Engineer: The target is the toxin RelE1 from Devosia: MPHLAYTDQALRDLQRLRAFLLVKNLRAAARAGETILSYLDALETAPEIGRPLDAKRRELVIPFSNGGYVALYEYLPLENLIVVQSIRHQNEISGG

The starting nanobody, numbered sequentially, is: QVQLVESGGGLVQAGGSLRLSCAASGFSISSAWSHWYRQAPGKEREWVAAIHWIGGITHYADSVKGRFTISRDNAKNTVYLQMNSLKPEDTAVYYCNVQQYRGGRRKGDYWGQGTQVTVSA

In silico complex, binder last:
Amino acid sequence: MPHLAYTDQALRDLQRLRAFLLVKNLRAAARAGETILSYLDALETAPEIGRPLDAKRRELVIPFSNGGYVALYEYLPLENLIVVQSIRHQNEISGG
Amino acid sequence: QVQLVESGGGLVQAGGSLRLSCAASGFSISSAWSHWYRQAPGKEREWVAAIHWIGGITHYADSVKGRFTISRDNAKNTVYLQMNSLKPEDTAVYYCNVQQYRGGRRKGDYWGQGTQVTVSA
Repeated sequence: MPHLAYTDQALRDLQRLRAFLLVKNLRAAARAGETILSYLDALETAPEIGRPLDAKRRELVIPFSNGGYVALYEYLPLENLIVVQSIRHQNEISGG
Repeated sequence: QVQLVESGGGLVQAGGSLRLSCAASGFSISSAWSHWYRQAPGKEREWVAAIHWIGGITHYADSVKGRFTISRDNAKNTVYLQMNSLKPEDTAVYYCNVQQYRGGRRKGDYWGQGTQVTVSA
């Protein structure tokens, strides 16, 4: 099974999303966190679950409540590796 | 004791339909990722479809989109795969896989014995 790794950007994104949700609602933050983690974990067993964007990258849509999240990742089968590159709320503009 | 039992496989002509069932016992599918995989002779196991417990959101491999539908019935503790417009390339043993989660972490990973699907030209 491929190894799941995170870039520094993806880790910062997770921290930012958690901080934003905690301002709104502690229970919602916990539920969103569990949902995001369960989707990211699924990449280890179903690396093609995300929709392709180009030759290397895929986009994992993580529905939650009235919106959701989108994780950008690469699946590198020759390296036995999945690299999560960024995570955003569905209504955010990627890349800032 | 956790058990997953698949059924509904068989021989069908190309263009036909089959409905697979995966009955779970010993745990509830209402809090689990439910998947279908398939394995053709001499090939590696291939992911086919998934349904997440929150909202019943579904995901499909490109090779089956528009033809297969994954669903579940929490009252019957059963996951289904409706397979339409079957092709000879769909011939495989189909496996149900159910992954339990708690706090966003996988706590169980269960497999059925598989059910044979054969699609004749």

Where does it sit?

Analyst: On a helical face of the target around S38, Y39 and D41, reaching I49 in a loop and P63 in a strand. All structures and binding outcomes here are computed predictions, not measurements.

Engineer: Is W33F/I57A bad news for binding?

Analyst: No, predicted binding rises sharply, making this the incumbent. In CDR1, F33 gives up tryptophan's contact with target I49 and hydrogen bond to the S38 backbone, but lies against S38, Y39 and A42. In CDR2, A57 still meets target P63, which binder H59 now reaches too. Binder I54 moves from target T35 to F64, and binder H52 picks up T35. Smaller side chains may let the loops settle better, though neither mutation is isolated.

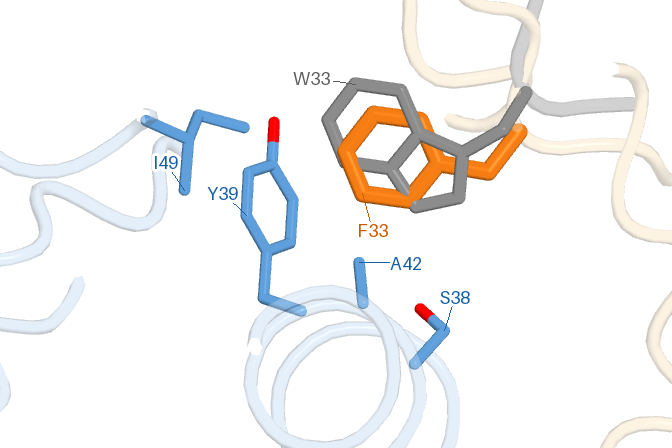
W33F beside target S38, Y39, A42 and I49, with the old side chain gray, the new one orange and target residues blue. The close-ups each come from a single predicted structure, whose polar contacts are dashed; the discussion ignores those that don't recur across predictions.

Engineer: Claim: Y101D/R106Y and the incumbent bind about equally. True or false?

Analyst: False; the variant is predicted to be far worse, with no reliable pose. In CDR3, Y101 hydrogen-bonds to target D41 and the S38 backbone, while R106 forms salt bridges with D41 and E44. Removing a positive charge and adding a negative one probably suits this acidic patch poorly.

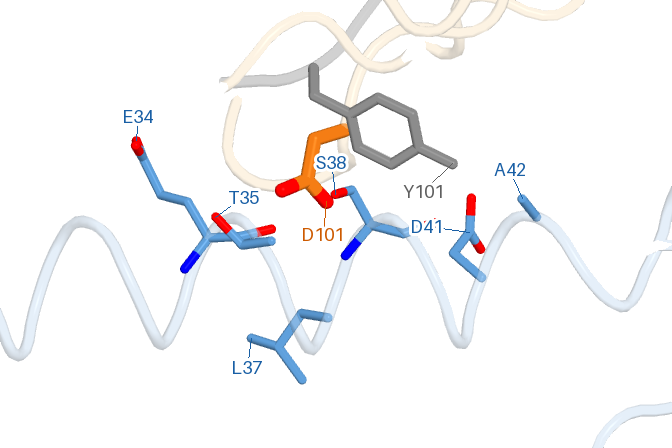
Y101D laid onto the earlier pose, near target S38, D41 and A42.

Engineer: If A50L/Y101Q were the only difference from the incumbent, would binding stay the same?

Analyst: No, it is predicted to fall steeply, and the placement becomes uncertain. A50 in CDR2 only grazes target I49, so leucine may lack room. Glutamine can hydrogen-bond, but lacks the ring Y101 rests against target S38 and D41.

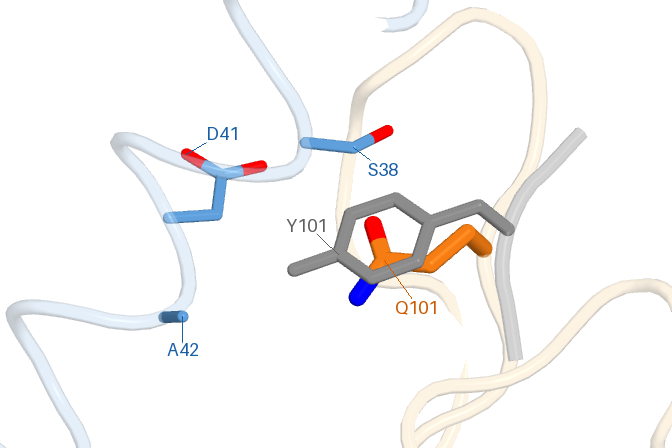
Y101Q with target S38, D41 and A42.

Engineer: How's binding affected by F33W/A57Y/D109N?

Analyst: Negatively, in the prediction. W33 regains its old contacts, Y57 adds a hydrogen bond to the target S65 backbone, and CDR3's N109 brushes target T45 as aspartate did. But binder Y101 loses its bond to the S38 backbone, and R106 its packing against D41. Gains in one loop may cost another its fit.

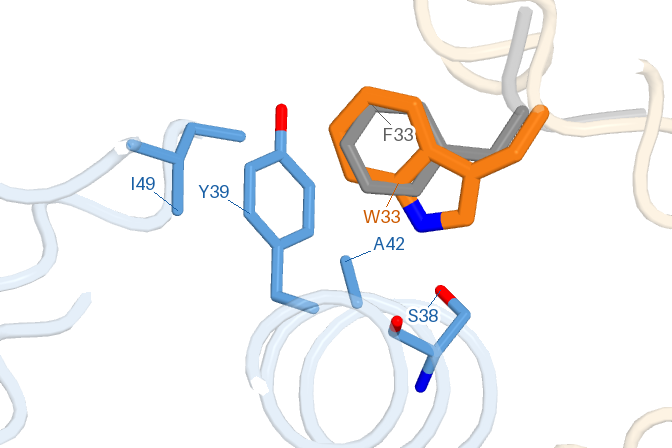
F33W with target S38, Y39, A42 and I49.

Engineer: Would you call W53P/A57Y/D109T a stronger or weaker binder?

Analyst: Much weaker, as modelled. Y57 again bonds to target S65, but proline in CDR2 loses W53's contact with target S38, and T109 loses the light touch on T45. The missing ring at 53 is a plausible cause, and proline may also distort the loop.

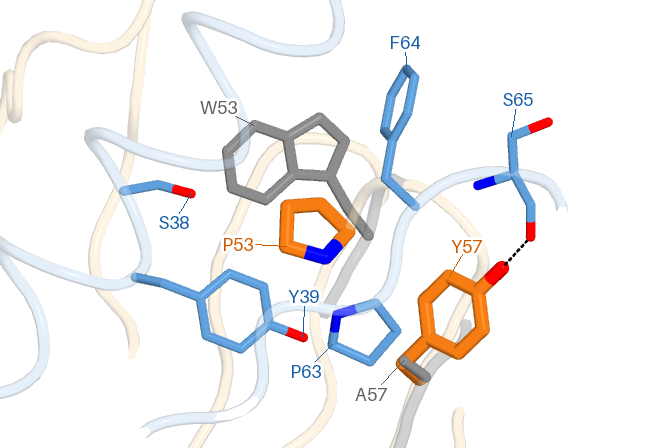
A57Y and W53P with target S38, Y39, P63, F64 and S65.

Engineer: Is F33I/Q99S bad news?

Analyst: Yes, predicted binding suffers badly, and no dependable pose emerges. Isoleucine replaces the flat ring lying against target Y39 and A42, and serine is probably too short for the hydrogen bond from CDR3's Q99 to target T45.

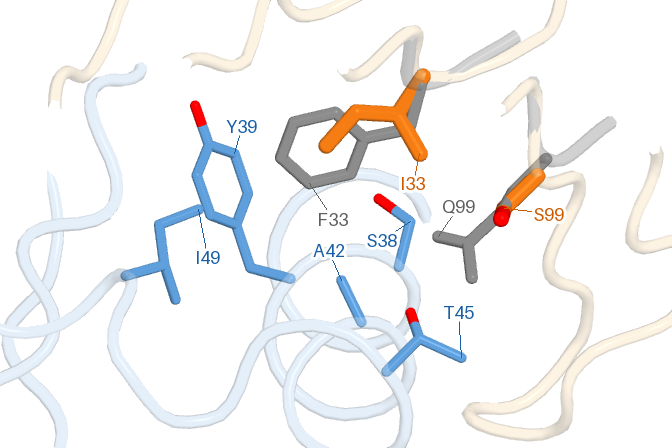
F33I and Q99S laid onto the earlier pose, near target Y39, A42 and T45.

Engineer: Claim: F33M/H52V/I54F binds about as well as the incumbent.

Analyst: False; it is predicted to bind far worse, without a trustworthy pose. Valine cannot reproduce H52's hydrogen bond to target S38, methionine removes the ring at 33, and phenylalanine adds bulk where I54 meets target F64. Any of these could contribute.

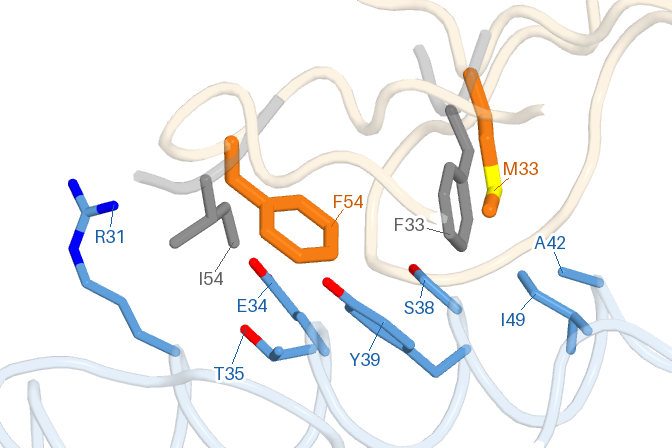
I54F and F33M with target E34, T35, S38, Y39 and A42.

Engineer: With only G104R/R106P changed, would binding hold steady?

Analyst: No, a large drop is predicted, with the pose unresolved. Proline removes R106's salt bridges to target D41 and E44. An arginine at 104, where glycine skims target E34, L37 and S38, apparently cannot substitute, and both mutations restrict the CDR3 backbone.

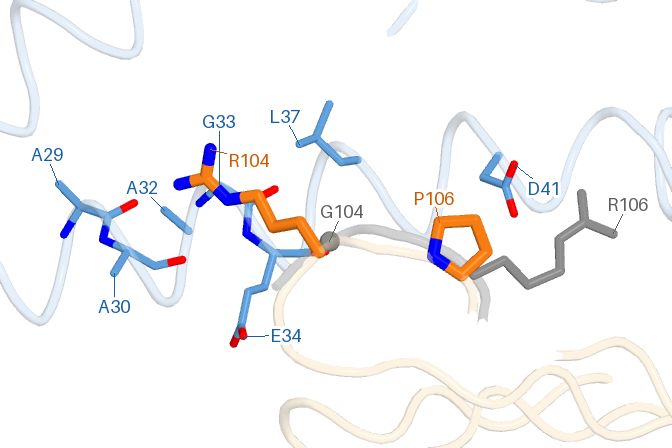
G104R and R106P laid onto the earlier pose, near target E34, L37 and D41.

Engineer: What does A50W/I54L/G104Q do to binding?

Analyst: It greatly weakens it in the prediction, leaving no credible placement. Two tiny residues at the target surface grow, which may crowd it, and leucine reshapes the side chain meeting target F64.

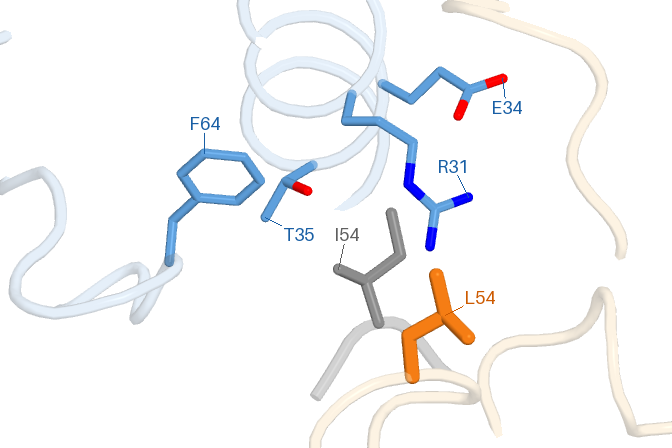
I54L laid onto the earlier pose, near target E34, T35 and F64.

Engineer: Is F33V/Y101M/R106P stronger or weaker?

Analyst: Far weaker by prediction, and its position is undetermined. It removes the ring against target Y39, the hydroxyl that can bond to D41, and the charge paired with D41 and E44. Their separate costs are unknown.

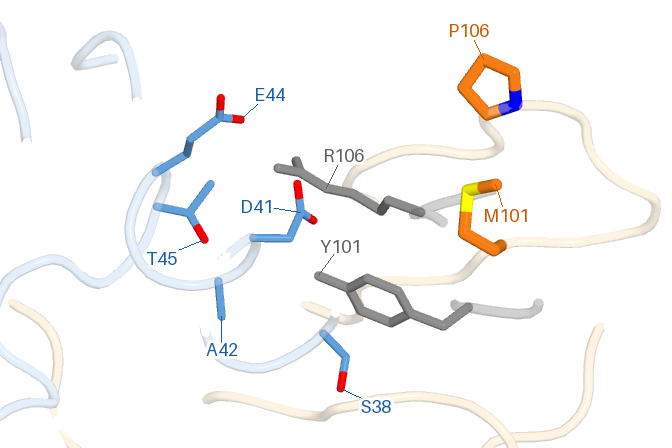
Y101M and R106P laid onto the earlier pose, near target S38, D41 and E44.

Engineer: Does W53Y/R105I/D109S spell trouble?

Analyst: No, predicted binding improves, and it becomes the incumbent. Where W53 leaned on target S38, Y53 lies against E34 and hydrogen-bonds to it, a good use for a hydroxyl beside a carboxylate. Binder I54 also gains E34, while F33 leaves S38. Neither R105 nor I105 in CDR3 holds a steady contact, and S109 no longer brushes target T45. Tyrosine is the likeliest explanation, but the others could act indirectly.

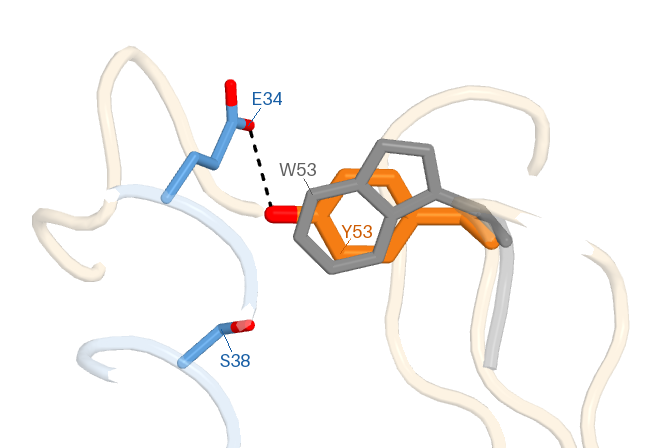
W53Y with target E34 and S38.

Engineer: Claim: Y101Q/G104L and the new incumbent bind about equally.

Analyst: False; predicted binding is worse. Q101 touches target E34 instead of making tyrosine's bonds to S38 and D41, and L104 finds no lasting contact. Binder F33 recovers S38, which seemingly cannot compensate.

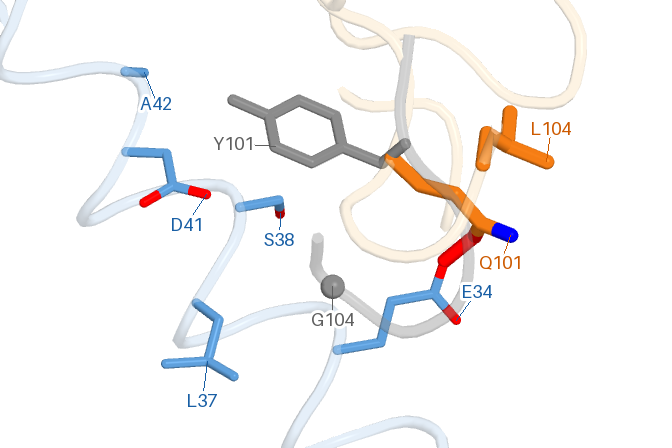
Y101Q and G104L with target E34, L37, S38 and D41.

Engineer: Would H52L/N97L leave binding unchanged?

Analyst: No, it is expected to fall heavily, with no settled pose. H52 sits against target T35 and Y39 and bonds to S38; leucine, like valine, offers no polar group for that. N97 in CDR3 only skims target T45, though its replacement may matter too.

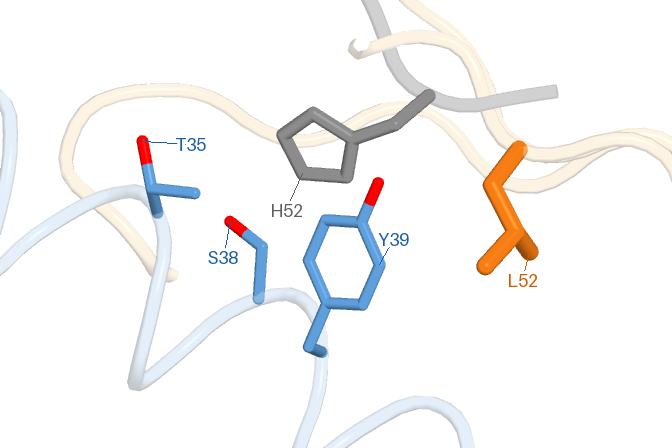
H52L with target T35, S38 and Y39.

Engineer: How's binding affected by G103F/R106F?

Analyst: Very negatively, as computed. F106 scarcely reaches target D41 and forms no salt bridges. In CDR3, glycine 103 grazed target E34 and L37, while phenylalanine grazes only E34. Binder F33 regains S38, but Y101 loses its bond to that residue's backbone. Hydrophobic bulk appears a poor substitute for charge pairing.

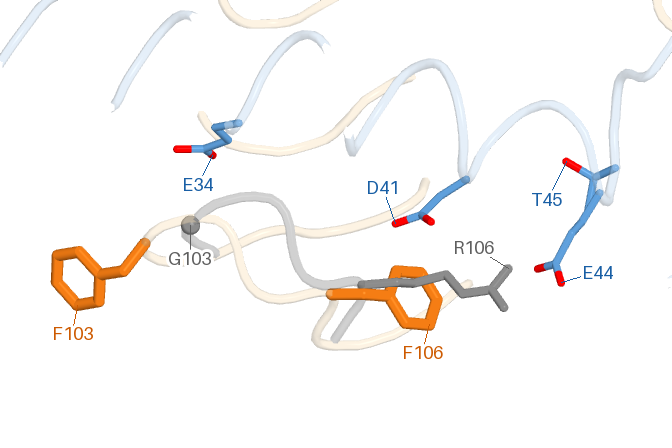
R106F and G103F with target E34, D41, E44 and T45.

Engineer: Would Y53D/Y101K be stronger or weaker?

Analyst: Much weaker in the prediction, with no convincing pose. Aspartate would probably repel target E34. Lysine might pair with target D41, but lacks tyrosine's flat packing surface.

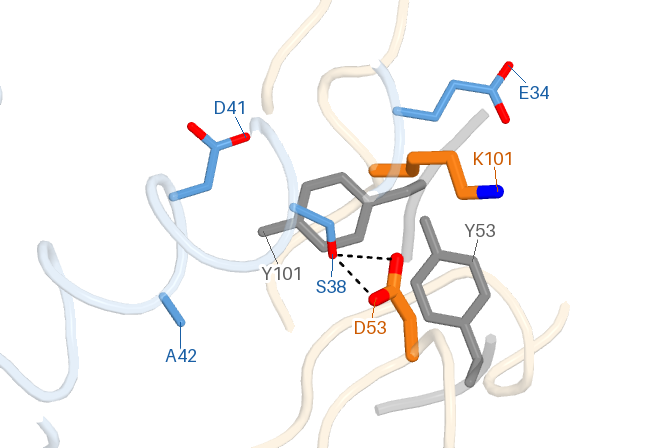
Y101K and Y53D with target E34, S38, D41 and A42.

Engineer: Is Y53T/G103N bad news?

Analyst: Yes, predicted binding suffers greatly. Threonine has a hydroxyl but seems too short to reach target E34, and binder I54 loses that contact too. N103 grazes target E34 and L37 much as glycine did, so the visible losses point to position 53.

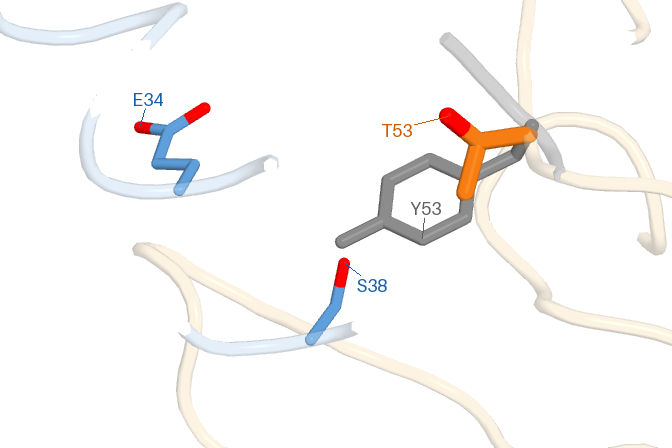
Y53T with target E34 and S38.

Engineer: Which design comes out best overall?

Analyst: The one carrying W33F/W53Y/I57A/R105I/D109S, with a confidently modelled interface and predicted binding far better than the start: QVQLVESGGGLVQAGGSLRLSCAASGFSISSAFSHWYRQAPGKEREWVAAIHYIGGATHYADSVKGRFTISRDNAKNTVYLQMNSLKPEDTAVYYCNVQQYRGGIRKGSYWGQGTQVTVSA

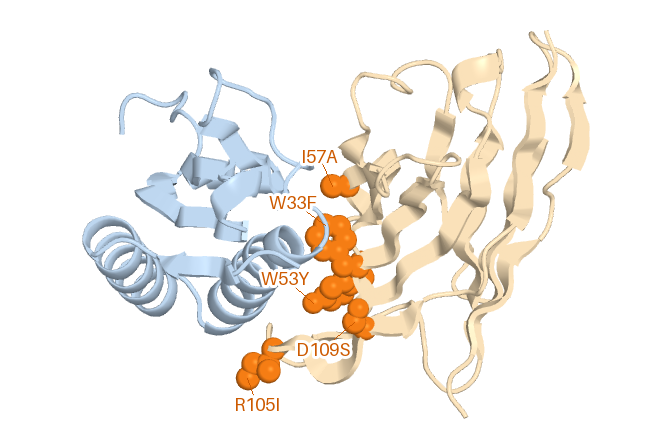
The final complex, with the target pale blue, the binder pale orange and side chains that differ from the start as orange spheres.

Engineer: So what does this target want from a binder?

Analyst: The predictions favor aromatic and polar side chains along its helix: phenylalanine at binder 33 against target Y39 and A42, histidine at 52 bonding to S38, and tyrosine at 53 reaching E34. In CDR3, they favor Q99 bonding to target T45, Y101 spanning S38 and D41, and R106 pairing with D41 and E44.

Around that core, binder Y37 bonds to the target T45 backbone, W47 covers A46, E48 and I49, H59 bonds to Y39, and I54 and a small A57 meet F64 and P63.

They disfavor losing the rings at binder 33, 53 and 101, the polar group at 52 or the charge at 106, adding acidic residues opposite target E34 or D41, and enlarging binder 50, 103 or 104. Since the mutations all come in combinations, each single-position preference remains an inference.